Q: The target is the flagellar assembly factor FliW from an unclassified Zixibacteria bacterium: MRITSLKFGEIDVPEDKIVLMAKPILGFENLKRYCIVEREDCAPFLWFQSLDDPTIVFIIVNPLYFYSEYRIEVNPKEVEELHISDVRAVETYVIVTIPSEPSQMTVNLQGPLLINTETRLAKQMVLANSEYGVKHYLLSDIERSEEPVEADAELQPVYSR

The starting minibinder is: MRFRLRGGERDYEAFAEALIDLLDVAAELSGDMSPEERREWAEALRRLAERLRRWLRRRRRRR

Co-folded model of the target and the binder:
Amino acid sequence: MRITSLKFGEIDVPEDKIVLMAKPILGFENLKRYCIVEREDCAPFLWFQSLDDPTIVFIIVNPLYFYSEYRIEVNPKEVEELHISDVRAVETYVIVTIPSEPSQMTVNLQGPLLINTETRLAKQMVLANSEYGVKHYLLSDIERSEEPVEADAELQPVYSR
Amino acid sequence: MRFRLRGGERDYEAFAEALIDLLDVAAELSGDMSPEERREWAEALRRLAERLRRWLRRRRRRR
Repeated sequence: MRITSLKFGEIDVPEDKIVLMAKPILGFENLKRYCIVEREDCAPFLWFQSLDDPTIVFIIVNPLYFYSEYRIEVNPKEVEELHISDVRAVETYVIVTIPSEPSQMTVNLQGPLLINTETRLAKQMVLANSEYGVKHYLLSDIERSEEPVEADAELQPVYSR
Repeated sequence: MRFRLRGGERDYEAFAEALIDLLDVAAELSGDMSPEERREWAEALRRLAERLRRWLRRRRRRR
């Protein structure tokens, strides 16, 4: 499949690299097909490029790079449409928003994106029973890095990727 | 963001470096922005990257 990305120009996406949203990203319900664009010069951040609207791209990152205590409680029914046979094949990302004032950048910890890399099906979750926010200010945590991390250190590890 | 560190604050430094790289790439990528909007956006991103670089230098000196 070939598209002209507003950000990246022409992209030729192999059929086996197309990610299909079983549940779309909130506010983008008409966008079902995506690909992941990787640039080594901004790892570990990834670019989640819409194939249905070439002007739309999301910045995503595995939250465990900056929030090792991040946890997703999995109800099997909530992820049934991802057709998971191996939980190790499921990758977890959060969406990064860089607004016009970049120091106000946020991540959406309440709405992680789950991608089953075996089926290429994806879903945005809503972690309704968590204390995670949709606008977690990323730089405020870096500026407070001298403070001890106390969130849920005594709970069992979360098996999300 | 909260971050659990093993043996120190080095993981925050690695993540800050990744953010600097992201900001540099984002400043490079043009979209539907006018030339003036793109310039203002890129300058704002570069200012933030410079703040992070200064933070990293201060943190490394304390070690």

A: Every structure and outcome here is a computed prediction, untested by experiment.

Q: Binder F3, in a loop, has no steady contact, while L22 in helix 1 rests on target F45, W47 and I59. Suppose F3→L and L22→I were introduced. What would happen to binding?

A: It is predicted to weaken, with no reliable pose. Isoleucine branches near the backbone and may fit that hydrophobic patch less well, though either replacement could be responsible.

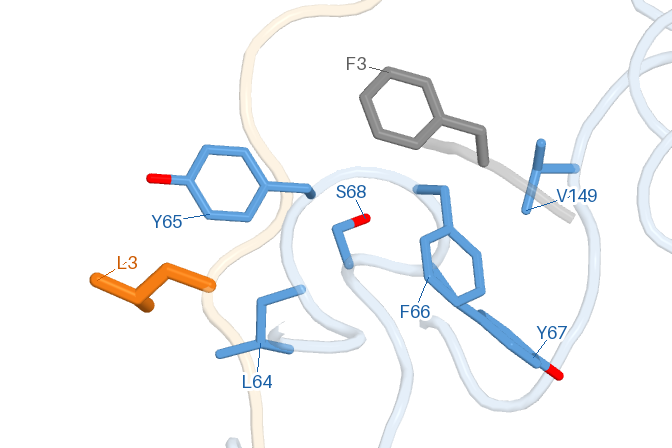
F3→L, overlaid on the earlier pose near target Y65 and F66, with the old side chain gray, the new one orange and target residues blue. In every panel, a dashed line is a polar contact in that particular model; the text follows the consensus of the predictions, so the two can differ.

Q: Binder E9 has no steady partner, D32 touches target L6, and W41 in helix 2 covers target I98 through P102. Does the E9→Y, D32→L, W41→L variant hold on as well?

A: No, its predicted hold is weaker and its placement uncertain. Leucine may be too small to replace tryptophan's broad ring.

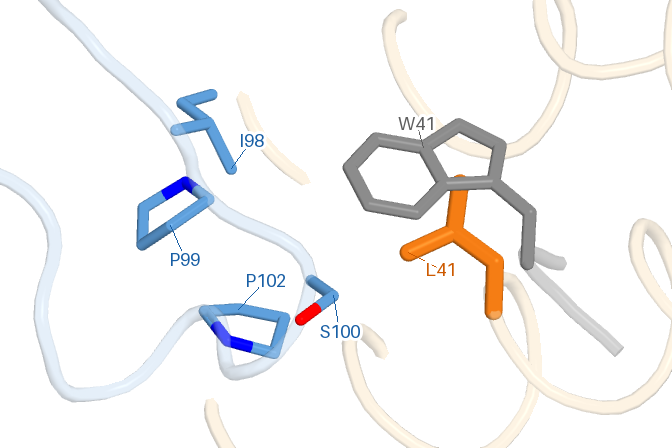
W41→L beside target I98, P99, S100 and P102.

Q: Could R2→I, E9→V, L19→Q and L29→A boost binding? The first two lack steady contacts; L19 meets target F45, and L29 target K7, F8 and W47.

A: No, predicted binding falls, and no dependable pose emerges. A polar glutamine and a short alanine plausibly give up hydrophobic packing against the aromatic rings.

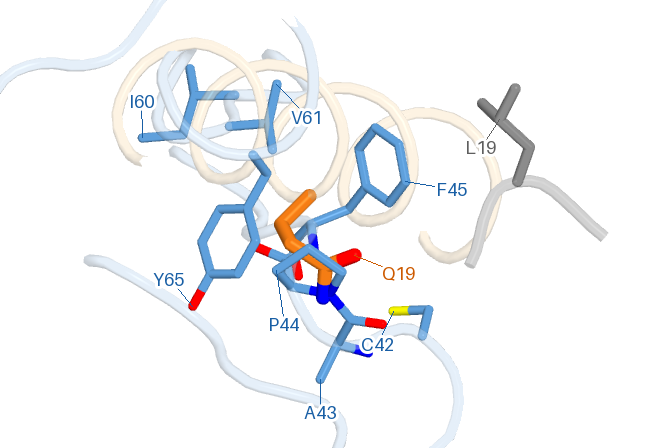
L19→Q, overlaid on the earlier pose near target P44 and F45.

Q: Binder M1 and R10 have no steady partners, and R59 hydrogen-bonds to target S145. What would you anticipate from M1→S, R10→L and R59→Y?

A: A predicted improvement, making this the running best. L10 settles against target F66, S1 grazes target A43, and Y59 has no steady contact. The added hydrophobic packing may outweigh the lost hydrogen bond.

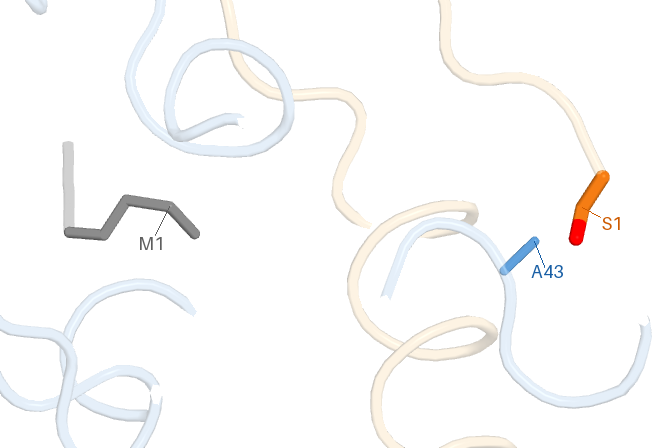
M1→S near target A43, with the old binder overlaid on the new pose.

Q: Suppose E9→P and R61→A were added, at two positions without steady contacts. What happens?

A: Predicted binding improves, and both carry forward. P9 lies against target F66 and D141, while A61 stays free. Binder L5 gains target Y67, and L10 moves from target F66 to S68. Proline may stiffen the loop and remove a negative charge near D141.

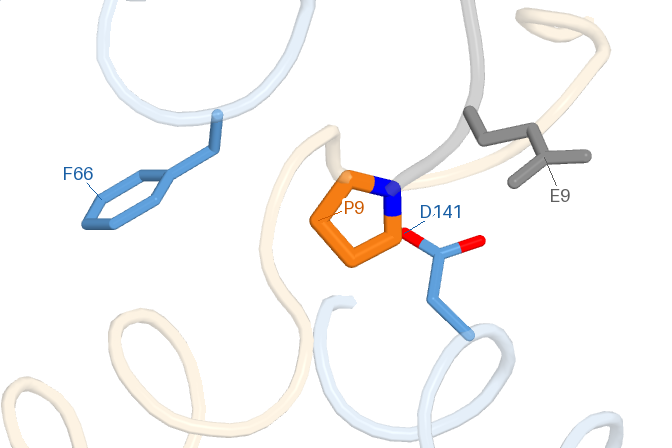
E9→P near target F66 and D141, with the old binder overlaid on the new pose.

Q: Binder L10 touches target S68, and F15 target F66, L138 and I142. L23 grazes target I98 and M105, and S30 target K7. Does L10→F, F15→W, L23→V, S30→E hold on as well?

A: Yes, about as well in the prediction, so the running best stays. In a shifted pose, F10 meets target F66 and W15 trades target I142 for F45, while binder W41 loses target P102. Gains and losses may cancel.

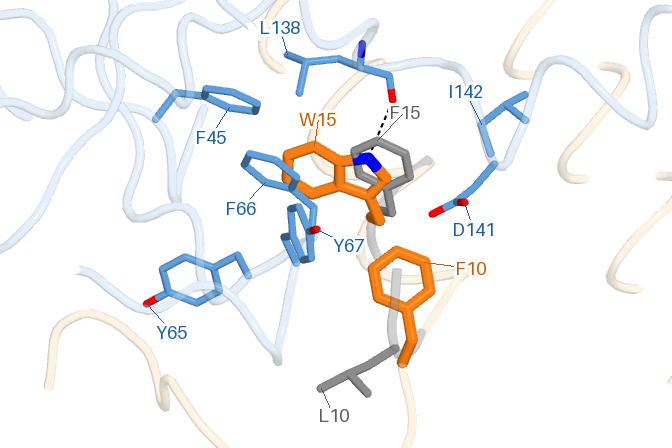
F15→W and L10→F near target F45, F66 and L138.

Q: Could F15→W with W41→Y boost binding? F15 sits on target F66, L138 and I142, and W41 spans target I98 through P102.

A: No, binding is expected to drop. W15 adds target F45 and Y65. Y41 hydrogen-bonds to the target I98 backbone but loses P99 and P102, suggesting that covering those prolines matters more.

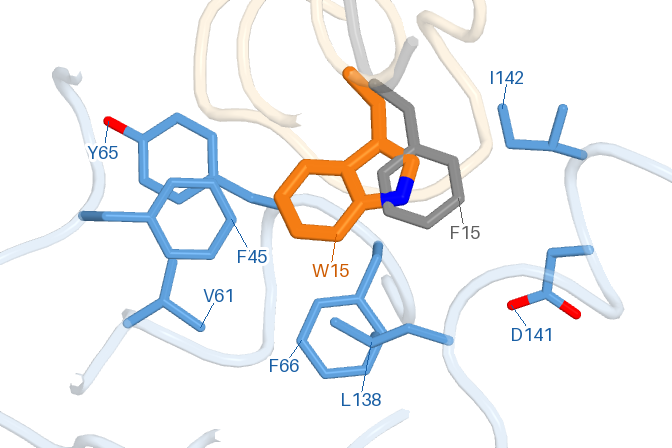
F15→W among target F45, Y65, F66, L138 and I142.

Q: What would you anticipate from L23→H, L29→T and L48→F? L23 brushes target I98 and M105, L29 meets target F8 and W47, and L48 target P102, S103 and L139.

A: A steep predicted decline, without a trustworthy pose. Two leucines turn polar and the third grows bulkier, any of which could spoil the fit.

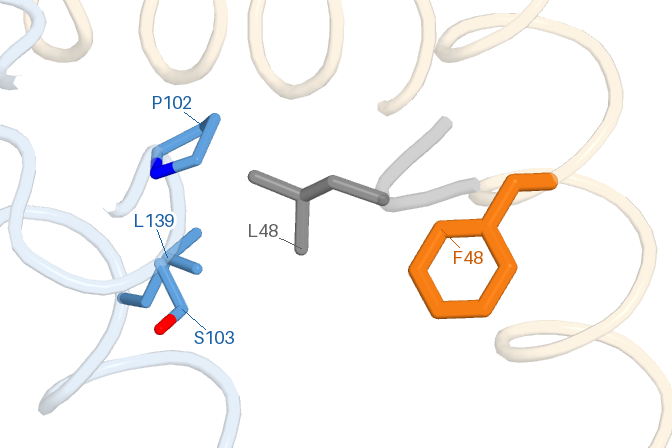
L48→F, overlaid on the earlier pose near target P102, S103 and L139.

Q: Binder F3 now skims target E131 and Y132, and L5 rests on target Y67 and H136. Suppose F3→Y and L5→G were introduced?

A: Predicted binding changes little, and neither is kept. The pose shifts, with Y3 on target P44 and Y65 and G5 lacking steady contact. The loop may simply exchange one foothold for another.

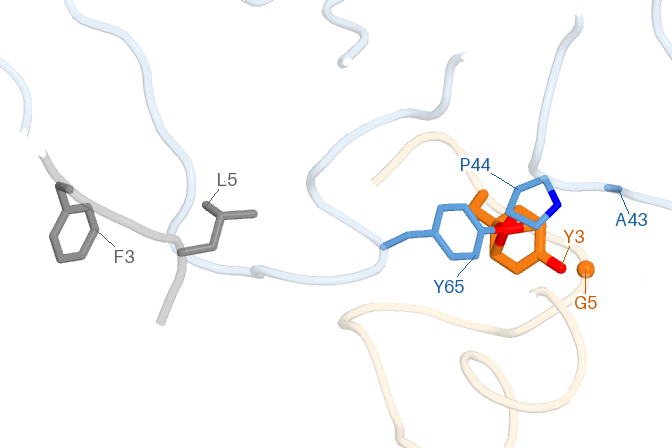
F3→Y and L5→G with target A43, P44 and Y65, the old binder overlaid on the new pose.

Q: Binder L22 contacts target F45, W47, I59 and I98, while W55 lies on target I142 and hydrogen-bonds to E146. Does L22→V, W55→S hold on as well?

A: No, the modelled hold is far weaker, and the pose moves. V22 gains target C42 but loses I98, and S55 only grazes target E146. Shrinking both side chains probably costs buried surface on both helices.

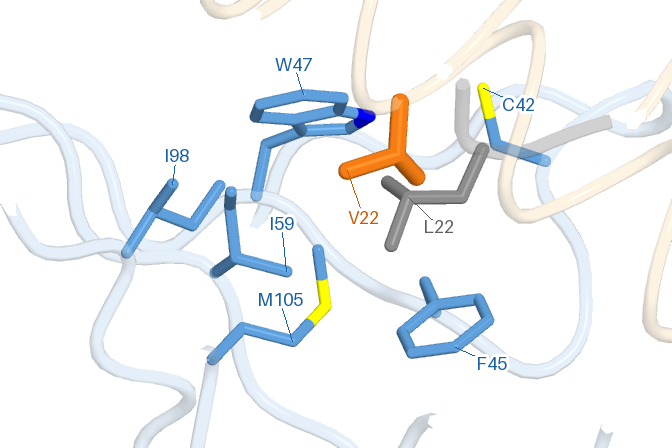
L22→V among target C42, F45, W47, I59 and I98.

Q: Could R4→N and L22→S boost binding? R4 just brushes target E131, and L22 occupies the target's F45 and W47 patch.

A: No, predicted binding falls sharply, with no reliable placement. A small, polar serine probably leaves that greasy patch unfilled.

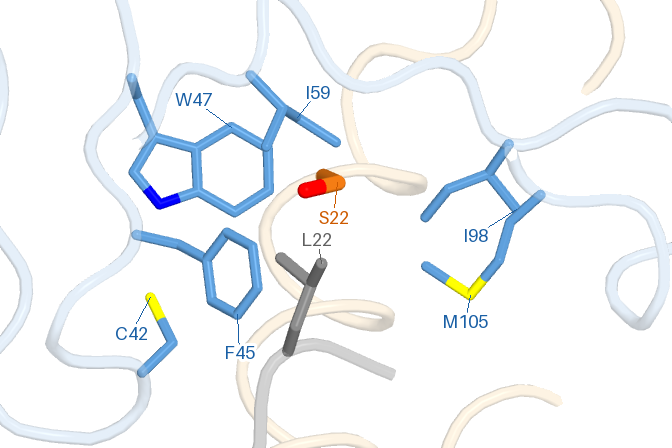
L22→S, overlaid on the earlier pose near target F45, W47 and I59.

Q: What about L5→M, L19→A, L29→V and A44→M? L5 touches target Y67 and H136, L19 target F45 and M105, L29 target F8 and W47, and A44 target P102.

A: A large decline is predicted, and the pose is uncertain. Helix 1 may lose reach at 19 and 29, while methionine may crowd target P102.

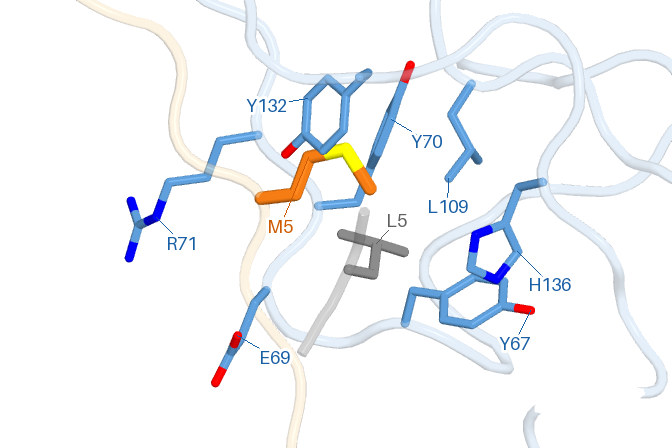
L5→M, overlaid on the earlier pose near target Y67 and H136.

Q: Suppose F3→Y, L23→Y and A44→I were introduced. F3 skims target E131 and Y132, L23 skims target I98 and M105, and A44 sits against target P102.

A: Binding is expected to weaken greatly, with no dependable pose. F3→Y appeared earlier without a net loss, so extra bulk at 23 or 44 is the likelier cause.

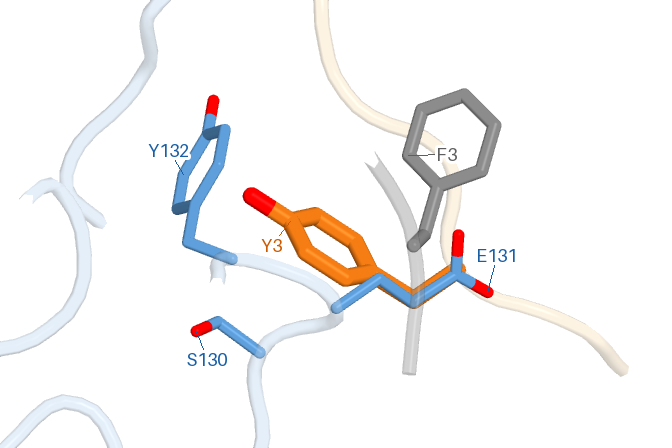
F3→Y, overlaid on the earlier pose near target E131 and Y132.

Q: Does L5→M with L22→S hold on as well? L5 lies on target Y67 and H136, and L22 on target F45, W47, I59 and I98.

A: No, far less well in the prediction, and it cannot be placed reliably. Both designs with S22 fare badly, which points toward that serine without isolating it.

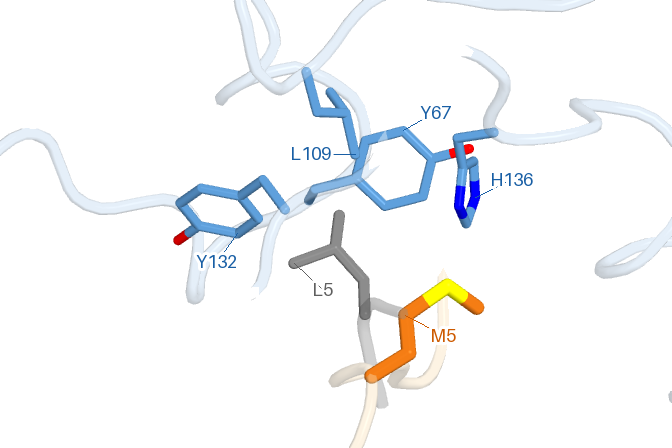
L5→M, overlaid on the earlier pose beside target Y67, Y132 and H136.

Q: Binder D21 touches target C42, and L45 target P102. Could D21→S and L45→G boost binding?

A: No, predicted binding drops steeply and the pose shifts. S21 hydrogen-bonds to the target D41 backbone, but G45 scarcely reaches P102. Glycine removes packing and may also destabilize helix 2.

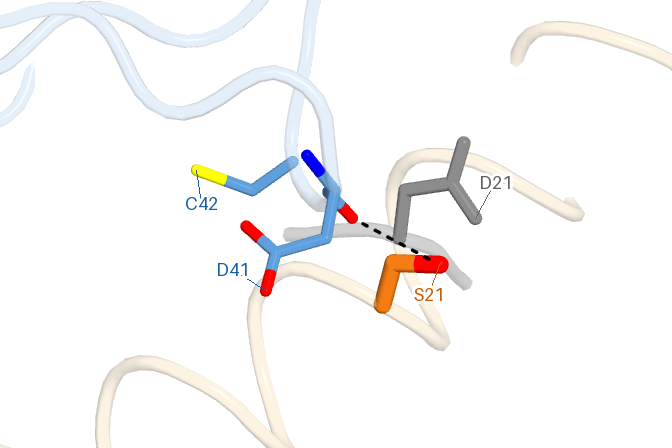
D21→S beside target D41 and C42.

Q: What would you anticipate from R4→K, L5→F, A18→I and L52→D? R4 grazes target E131, L5 meets target Y67 and H136, A18 target F45 and F66, and L52 target L139.

A: A severe predicted decline, lacking a trustworthy pose. Aspartate puts a charge against hydrophobic L139, and isoleucine may be too large where alanine fitted.

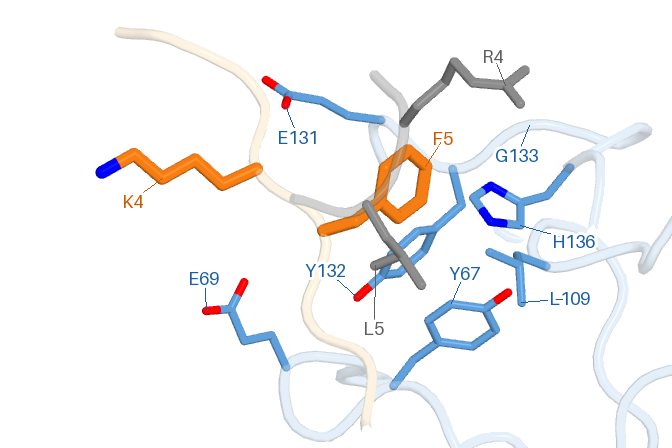
L5→F and R4→K, overlaid on the earlier pose near target Y67, E131 and H136.

Q: Binder F3 brushes target E131 and Y132, and A42 has no steady contact. Suppose F3→Y and A42→I were introduced?

A: Predicted binding improves, giving a new running best. Y3 only grazes target E73 and I42 has no steady partner, so their own contacts don't explain it. Elsewhere, binder L52 gains target I142 and W55 hydrogen-bonds to target S145.

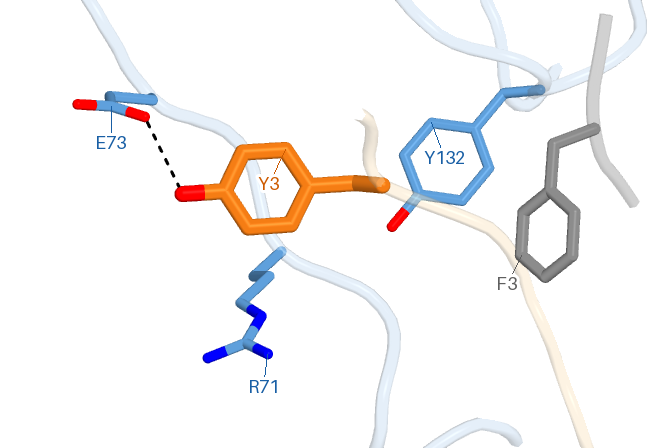
F3→Y near target E73 and Y132, with the old binder overlaid on the new pose.

Q: Does Y3→L, L19→M, L45→Y hold on as well? Y3 grazes target E73, L19 rests on target F45, and L45 on target P102.

A: No, its computed hold is much weaker. L3 has no steady contact, M19 adds target M105, L138 and L139, and Y45 adds target I98. Yet binder W41 loses target P102 and L52 loses target I142, so the larger side chains may displace their neighbors.

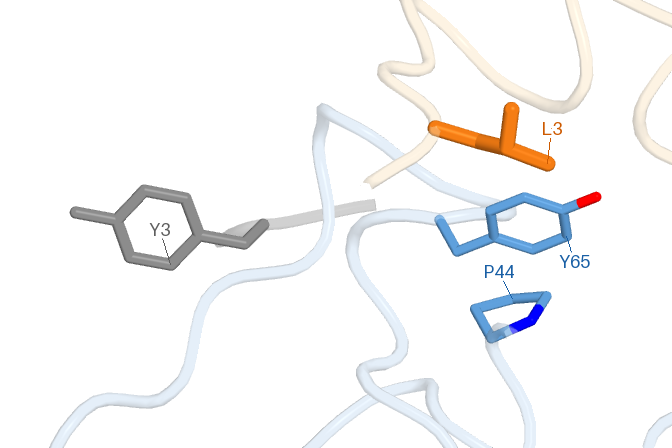
Y3→L with target P44 and Y65, the old binder overlaid on the new pose.

Q: Could D11→T, L19→V, A26→L and D32→H boost binding? D11 has no steady partner, L19 meets target F45, and A26 skims target W47 and I98. D32 touches target L6 and forms a salt bridge with K7.

A: Yes, predicted binding rises, and this becomes the running best. In a shifted pose, V19 meets target F45, M105 and L139, and L26 packs against target W47 and I59. H32 keeps L6 without the salt bridge, and T11 stays free. Fuller hydrophobic packing along helix 1 is a plausible reason, though no single replacement can be credited.

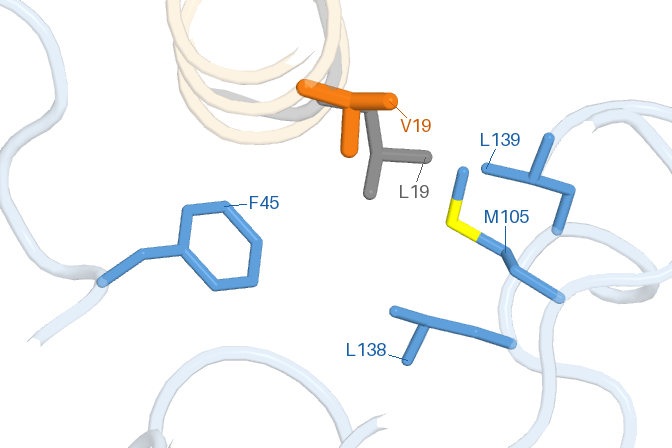
L19→V among target F45, M105, L138 and L139.

Q: Which design is best overall?

A: That last one, predicted to bind far better than the start, with a confidently modelled interface: SRYRLRGGPLTYEAFAEAVIDLLDVLAELSGHMSPEERREWIEALRRLAERLRRWLRRYRARR

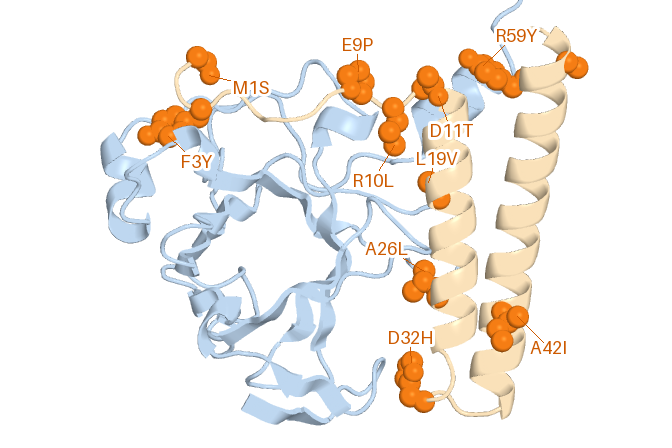
The final complex, target pale blue and binder pale orange, with side chains that differ from the start as orange spheres.

Q: What does this target want from a binder?

A: The predictions favor a hydrophobic face on helix 1. Binder F15 lies against target F66, L138 and I142, with valine or leucine at 19 on target F45. Leucines at 22, 26 and 29 gather around target W47, and E28 pairs with target R39.

On helix 2, they favor a broad W41, a small A44, and leucines at 45 and 48 around target P102, with W55 on target I142 and R51 pairing with target E143. In the binder's opening loop, Y3 and L5 find hydrophobic partners, and uncharged P9 and L10 lie by target S68 and Y65.

The predictions argue against shrinking L22, L29, W41 or W55, glycine at 45, polar residues at 19, 22, 29 or 52, and added bulk at 18, 44, 45 or 48. Since replacements always came in groups, each of these preferences remains an inference.